Mutating a nanobody against a HicB-like antitoxin

The target is a bacterial HicB-like antitoxin domain-containing protein, with this sequence: MLFTVIVSKEDNWYIAKCVENSVASQGKTIEEAIANLKETLELYYEGEEIQKPQMPPLITTIEVAV

The starting nanobody, numbered sequentially along its chain, is: QVQLVESGGGLVQPGGSLRLSCAASGFTIEFIIMGWYRQAPGKQRELVARFINEDATKYADSVKGRFTISGDNAKNTVYLQMNSLKPEDTAVYYCNARGPPEHFGGDKGEYWGQGTQVTVSS

Predicted starting complex, target first:
């Protein structure tokens, strides 16, 4: 099952956040943060019935004059 | 090192309320799956509630609408508010923490508290 992940940098940590359920994890690198999030999601859903697939989000950026 | 300390258990009448606390030390709860489990005599330990954040919580069907799990990252503490208590809620309640081992600062990814007794009886 696919999850959507947004990664941001906070201080000296990378934070990986799952858009679908707001579950987050951290790491010293982007790859580490994502790996930790994956492990956490696997633990969180362990033994659970998986719900039907949702439409994947479309992600973009916009520029605003401010 | 890593510790989970439960408190708030006790004897209560049916229909009453109790609030359990699980104070964590040796790690921060922000990125950790915190949970409450319970075990009645002669039964298997069962999940009661699981918490990472307000958008990622789960409850056993038997407690939905009566129990609320919540967390306070600043106090590094997870709570279980138990309302409308019934005799079948009588059990030892255990705090549980699960997550990537590095978030605990070691090589273990799961820790348990000592348990607190909840008894619902007239």
């Amino acid at each position: 099952m696919l999850f959507t992940v947004i990664v941001s940098k906070e201080d000296n940590w990378y934070i990986a956040k799952c858009v679908e359920n707001s579950v987050a994890s951290q790491g010293k690198t982007i790859e580490e943060a994502i790996a930790n999030l994956k492990e956490t999601l696997e633990l969180y859903y362990e033994g659970e019935e998986i719900q039907k697939p949702q439409m994947p989000p479309l992600i973009t950026t916009i520029e605003v004059a401010v | 090192q890593v510790q989970l300390v439960e408190s708030g258990g006790g004897l209560v009448q049916p229909g009453g309320s109790l609030r359990l606390s699980c104070a964590a030390s040796g790690f921060t709860i922000e990125f950790i799956i915190m949970g409450w489990y319970r075990q009645a005599p002669g039964k298997q330990r069962e999940l009661v509630a699981r918490f990472i954040n307000e958008d990622a919580t789960k409850y056993a069907d038997s407690v939905k609408g009566r129990f609320t799990i919540s967390g306070d990252n600043a106090k590094n503490t997870v709570y279980l508010q138990m309302n409308s208590l019934k005799p079948e809620d009588t059990a030892v309640y255990y705090c549980n923490a699960r997550g990537p081992p590095e978030h605990f600062g070691g090589d273990k990814g799961e820790y348990w508290g000592q348990g607190t007794q909840v008894t619902v009886s007239s």

All structures here are computed, so every effect on binding is a prediction and not a measurement.

The first design mutates Ile33 to His in the nanobody's CDR1 loop, and it is predicted to bind far more weakly than its parent, the starting sequence. Ile33 rests against Thr40, Leu43 and Tyr44 on a target helix, whereas the His variant has no reliable docked position. A polar ring is probably a poor substitute for a compact hydrocarbon on this largely nonpolar patch. The parent is kept.

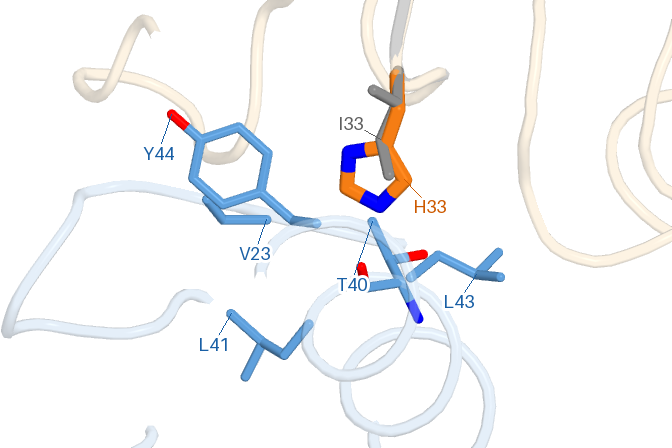
Ile33 to His is laid onto the parent's pose near target Thr40, Leu43 and Tyr44, with the old side chain gray, the new one orange and target residues blue. In every panel, a dashed line is a polar contact in that particular model; some don't hold up in repeat predictions, and the text doesn't count them.

Mutating Glu102 to Arg in CDR3 leaves predicted affinity about the same. Glu102 packs against the target's Glu32 and Asn36 and hydrogen bonds to Asn36, but its negative charge lies close to that of Glu32. Arginine removes this pairing of like charges and keeps the hydrogen bond, yet it loses the packing and forms no salt bridge. The apparent repulsion may cost little, and Glu102 stays.

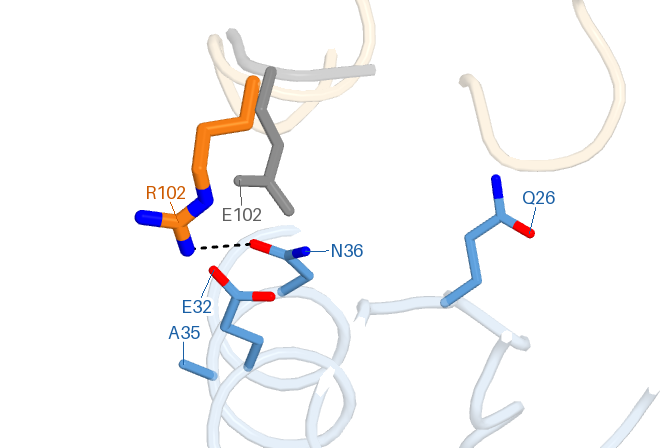
Glu102 to Arg is shown beside target Glu32 and Asn36.

With Phe31 to Ile in CDR1, predicted affinity falls. The parent's phenyl ring lies across Ala24, Ser25 and Gln26 of a target strand, and the variant cannot be placed with confidence. Isoleucine is also hydrophobic, so the likely problem is shape: a branched side chain cannot cover the strand as a flat ring does. The mutation is dropped.

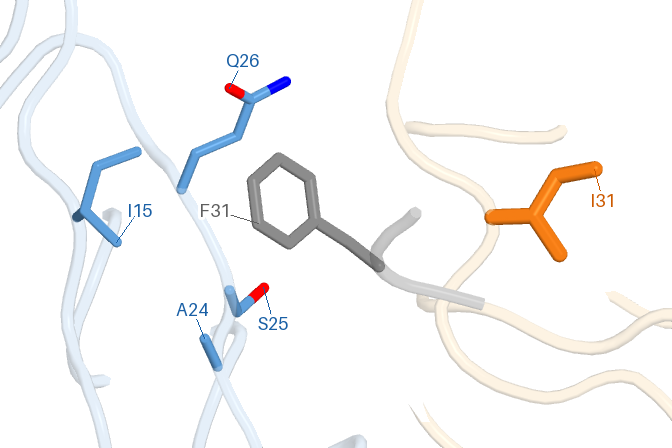
Phe31 to Ile is overlaid on the parent's pose by target Ala24, Ser25 and Gln26.

Phe31 to Asp gives a much lower predicted affinity, and it too is dropped. No dependable complex emerges to replace the ring's contacts with target Ala24 through Gln26. Aspartate gives up both the ring and its nonpolar character, and burying a charge is costly, which may explain why it fares worse than isoleucine.

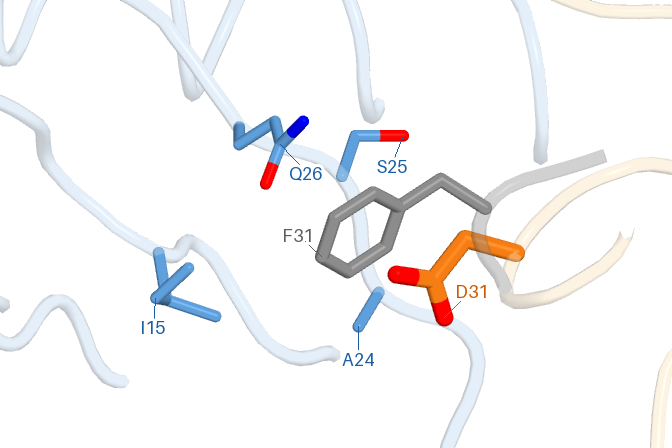
Phe31 to Asp is shown with target Ile15, Ala24, Ser25 and Gln26.

The next design combines Phe31 to Trp with Arg98 to Asn in CDR3, and predicted affinity is essentially unchanged. Tryptophan covers the same strand residues, reaches the target's Ile15 and hydrogen bonds to Gln26. Position 98 trades a salt bridge with target Glu46 for packing against Leu43, while the nanobody's Asn53 shifts its hydrogen bond from the backbone of target Ser22 to that of Ala24. A gain could be offsetting a loss, or both mutations could be neutral. Neither is carried forward.

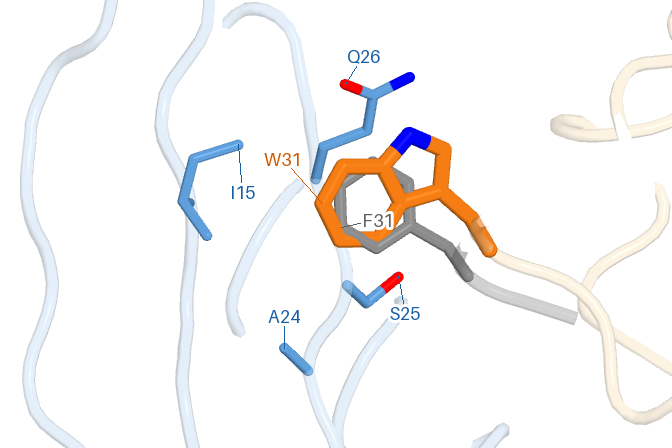
Phe31 to Trp is shown against target Ile15, Ala24, Ser25 and Gln26.

Ile33 to Leu, together with Ala56 to Trp in CDR2, is predicted to bind more weakly. Both parent residues touch the target's Tyr44, and Ala56 also hydrogen bonds to it through its backbone. The variant's placement is uncertain. Tryptophan may be too bulky here, or leucine's different branching may fit poorly, but the pair cannot tell us which. The parent stands.

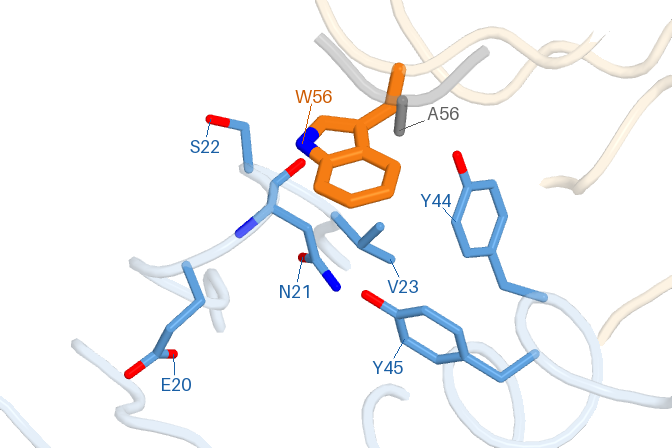
Ala56 to Trp is shown near target Ser22, Val23 and Tyr44.

Predicted affinity also drops with Asn53 to Ile in CDR2. Asn53 packs against the target's Ser22 and hydrogen bonds to its backbone, while the Ile variant settles into no convincing arrangement. Exposed backbone groups on a strand need polar partners, and a hydrocarbon side chain plausibly leaves this one unsatisfied. Asn53 is retained.

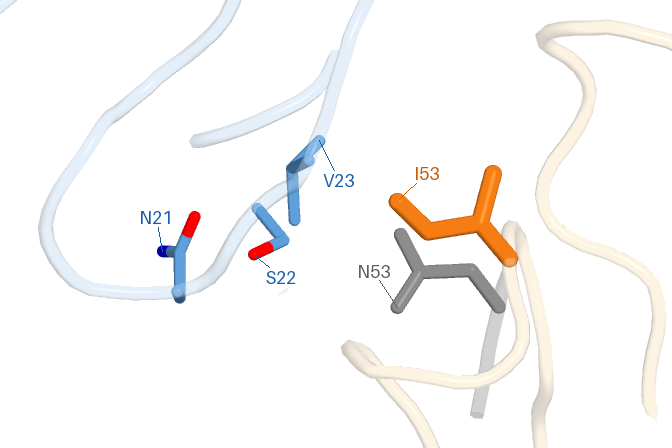
Asn53 to Ile is shown beside target Asn21, Ser22 and Val23.

The design with Arg50 to Lys in CDR2 is predicted to bind more tightly. Arginine packs against target Tyr44, hydrogen bonds to its backbone and forms a salt bridge with Glu48. Lysine gives up the packing and the salt bridge in this model, but bonds to the backbones of both Leu43 and Tyr44. Its compact amino group may suit the carbonyl oxygens exposed where the helix ends. Elsewhere, the nanobody's Phe31, Ala56 and Arg98 gain contact with target Ile15, Val23 and Leu43, respectively, while Asp55, Glu102 and His103 lose some packing. This design becomes the parent.

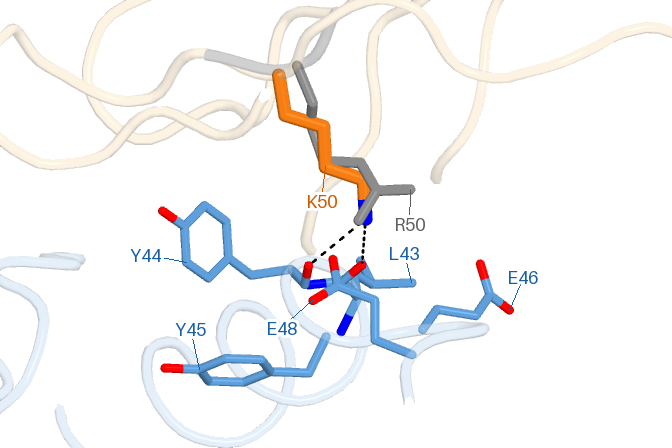
Arg50 to Lys is shown with target Leu43, Tyr44 and Glu48.

His103 to Pro in CDR3 makes no real difference to predicted affinity. In the new parent, His103 packs against and hydrogen bonds to the target's Asn36. Proline makes no lasting contact, and the neighboring Glu102 loses its own bond to Asn36. These hydrogen bonds seem to contribute little, perhaps because water can replace them. The mutation is not kept.

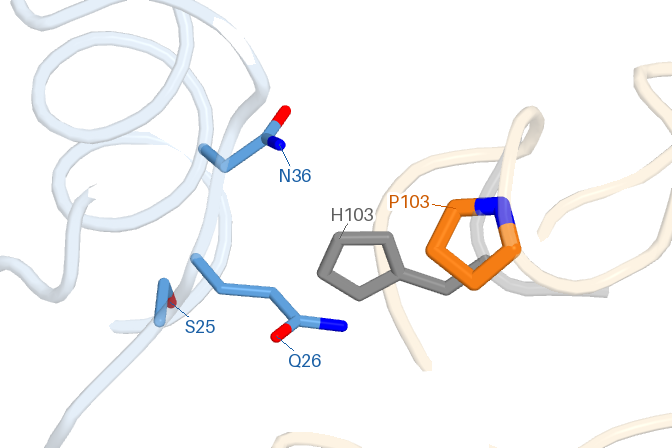
His103 to Pro is shown near target Ser25, Gln26 and Asn36.

With Glu102 to Asn, predicted affinity again holds steady, and the parent remains. Asparagine removes the negative charge near target Glu32 and only grazes Glu32 and Asn36, losing the hydrogen bond to the latter. The nanobody's His103 switches its bond from target Asn36 to Ser25. Negative, positive and neutral residues have now performed alike at position 102, which suggests that its charge matters little.

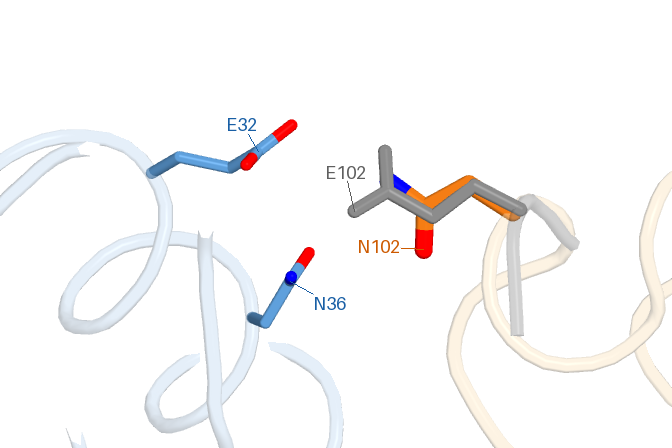
Glu102 to Asn is shown beside target Glu32 and Asn36.

Phe31 to Tyr is predicted to bind about as tightly as the parent. Both rings cover target Ile15, Ala24, Ser25 and Gln26, and the added hydroxyl makes no new hydrogen bond. Read alongside the Ile, Asp and Trp designs, this points to the aromatic ring as the useful feature. Phe31 stays.

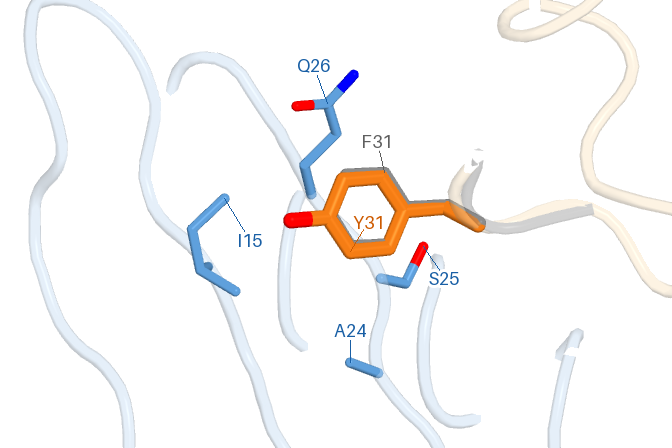
Phe31 to Tyr is shown against target Ile15, Ala24, Ser25 and Gln26.

For Asn53 to Phe, predicted affinity is lower. The ring packs against target Ala24 but cannot replace the hydrogen bond to the Ser22 backbone. Other CDR2 contacts go too: Lys50 loses its bond to target Leu43, Thr57 its backbone bond to Tyr44, and Lys58 its packing against Tyr45. As with isoleucine, the result suggests that a small polar residue helps seat this loop. The mutation is discarded.

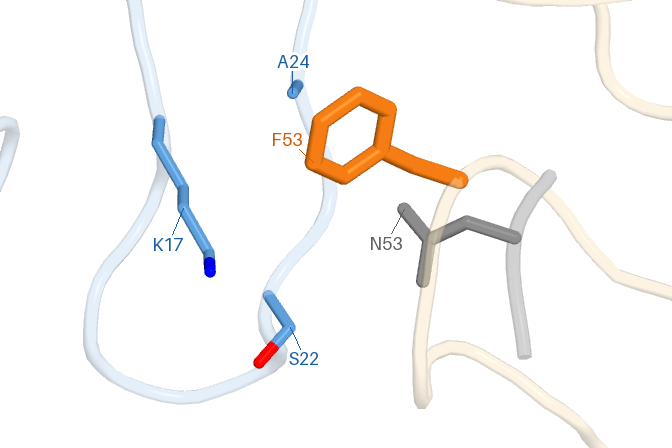
Asn53 to Phe is shown with target Lys17, Ser22 and Ala24.

When Lys50 is mutated to Trp, predicted affinity falls and the parent is kept. Tryptophan packs against target Tyr44 but loses lysine's bonds to the Leu43 and Tyr44 backbone. The rest of CDR2 shifts, with Asn53 moving from target Ser22 to Ala24 and Thr57 losing its bond to Tyr44. Ring packing apparently cannot compensate for losing a positively charged hydrogen bond donor at the helix end.

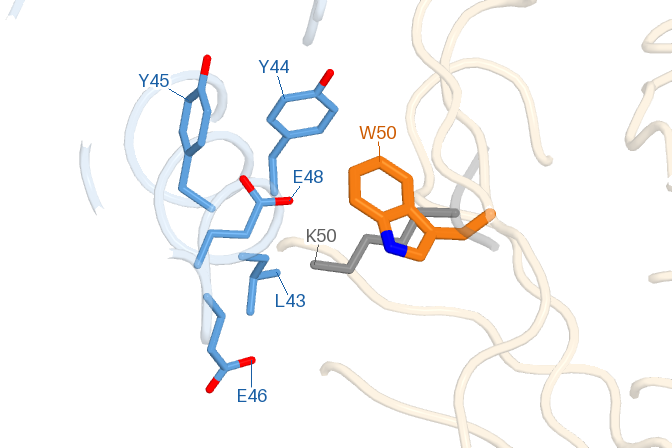
Lys50 to Trp is shown with target Leu43, Tyr44 and Glu48.

Ile52 to Lys in CDR2 is predicted to bind much more weakly. Ile52 packs against Val23 on the target's strand and Tyr44 on its helix, and with lysine there is no trustworthy model of the complex. Although lysine works at position 50, here its charge would probably be buried among nonpolar groups. The mutation is set aside.

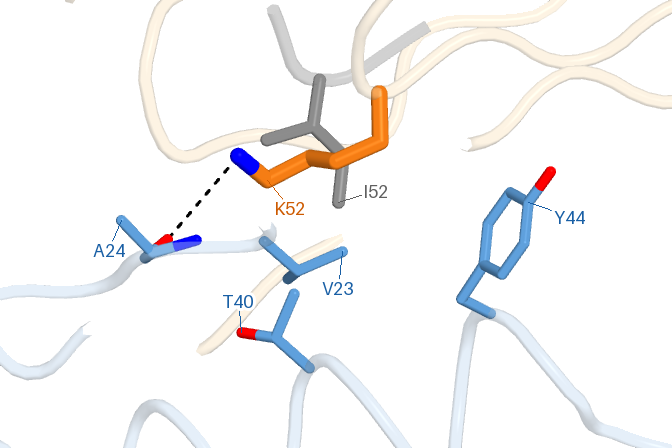
Ile52 to Lys is shown near target Val23, Ala24, Thr40 and Tyr44.

Predicted affinity rises with His103 to Phe. Phenylalanine keeps the packing against target Asn36, although neither it nor Glu102 now hydrogen bonds to that residue. The proline design already suggested that those bonds are dispensable. A nonpolar ring may cover this surface at a lower cost in shed water than histidine, though the contacts alone do not explain the gain. This design is the new parent.

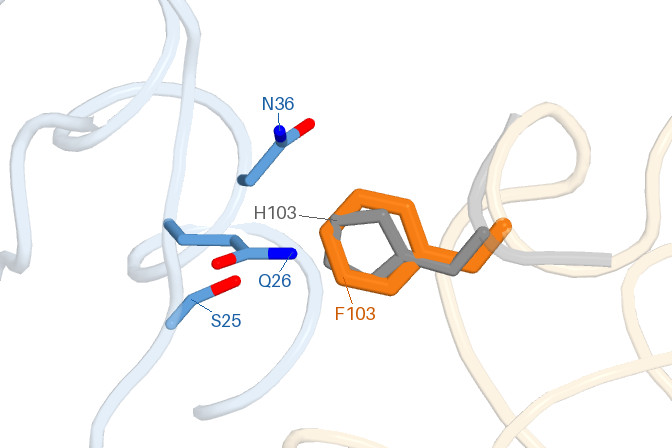
His103 to Phe is shown near target Ser25, Gln26 and Asn36.

Combining Ile33 to Pro with Gly99 to Ala in CDR3 lowers predicted affinity sharply. In the parent, Ile33 sits on target Thr40, Leu43 and Tyr44, and Gly99 just brushes Glu39 and Leu43. The variant has no well-defined binding position. Proline could distort the backbone and sacrifice packing, while alanine could crowd the helix or restrict the loop. Their effects cannot be separated, and both are dropped.

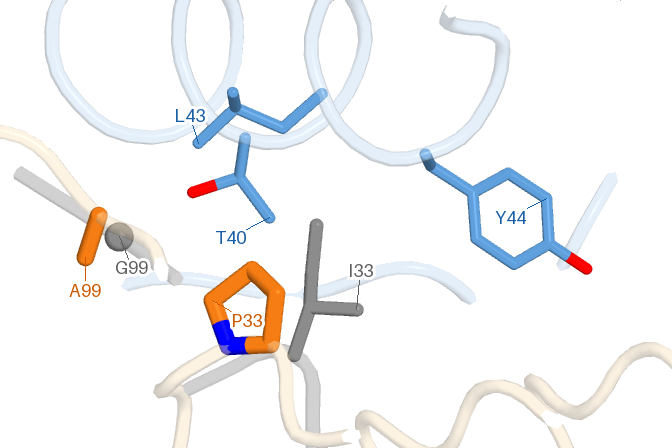
Ile33 to Pro, made together with Gly99 to Ala, is shown with target Thr40, Leu43 and Tyr44.

The design pairing Ile52 to Leu with Lys58 to Gly in CDR2 has a higher predicted affinity. Leucine keeps the contact with target Val23 and exchanges Tyr44 for Ala24. Glycine hardly reaches Tyr44, giving up lysine's packing against Tyr44, Tyr45 and Glu48 and its salt bridge to Glu48. Meanwhile, the nanobody's Lys50 gains packing against Tyr44. Leucine may fit the strand better, or glycine may let the loop settle, but neither can be credited alone. Both are carried into the new parent.

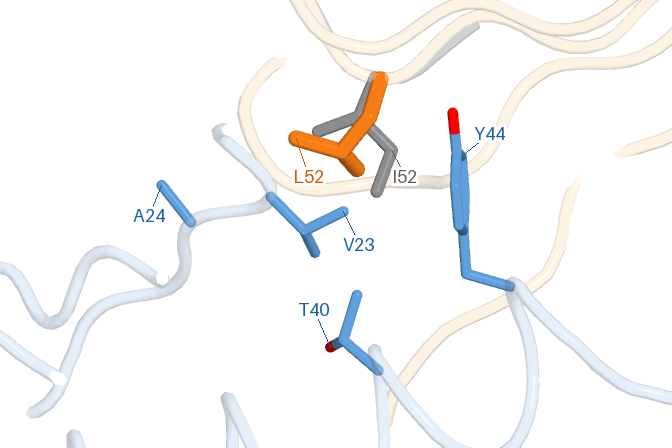
Ile52 to Leu is shown with target Val23, Ala24, Thr40 and Tyr44.

Ile33 to Val leaves predicted affinity roughly level. The shorter side chain keeps target Tyr44 but loses Thr40 and Leu43, and the nanobody's Leu52 picks up contact with Tyr44. Valine preserves isoleucine's nonpolar character and its branching next to the backbone, which may be why it is tolerated where histidine is not. The parent keeps Ile33.

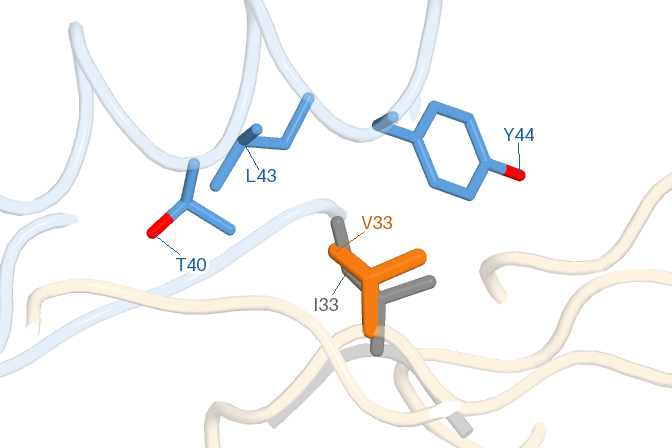
Ile33 to Val is shown against target Thr40, Leu43 and Tyr44.

The best design carries Arg50 to Lys, Ile52 to Leu, Lys58 to Gly and His103 to Phe. It is predicted to bind far more tightly than the starting nanobody, and its interface is modeled with confidence. Its sequence is: QVQLVESGGGLVQPGGSLRLSCAASGFTIEFIIMGWYRQAPGKQRELVAKFLNEDATGYADSVKGRFTISGDNAKNTVYLQMNSLKPEDTAVYYCNARGPPEFFGGDKGEYWGQGTQVTVSS

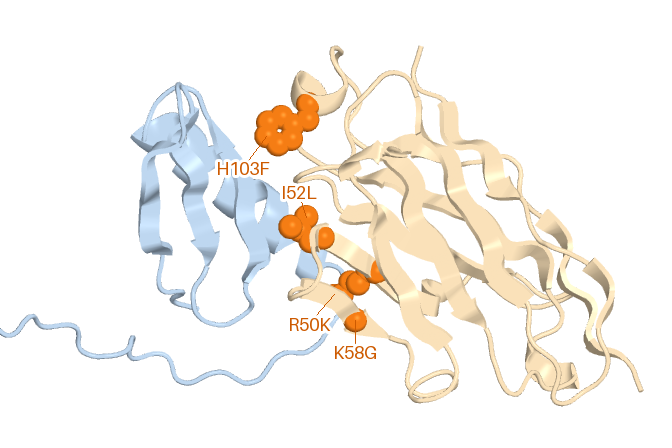
The whole final complex is shown with the target pale blue, the nanobody pale orange and the side chains that differ from the start as orange spheres.

The predictions favor a binder that spans the target's Ser22 to Gln26 strand and the helix ending near Tyr44. Nanobody position 31 needs an aromatic ring over the strand and target Ile15. Position 33 suits Ile or Val against Tyr44, and position 52 suits an aliphatic side chain against Val23, with Leu favored in combination with Gly58. Phe is preferred at position 103, against target Asn36.

The favored polar contacts go largely to the target's backbone. Asn53 bonds to the backbone of Ser22, and Lys50 to that of Tyr44, while also forming a salt bridge with Glu48 in the best design. Arg98 pairs with target Glu46 and the backbone of Thr57 bonds to Tyr44, although neither nanobody residue is mutated alone. Position 102 tolerates varied charge, and the salt bridge from position 58 appears expendable.

The predictions argue against Ile or Asp at position 31, His at 33, Trp at 50, Lys at 52 and hydrophobic replacements for Asn53. Leu33 with Trp56 and Pro33 with Ala99 are disfavored as pairs.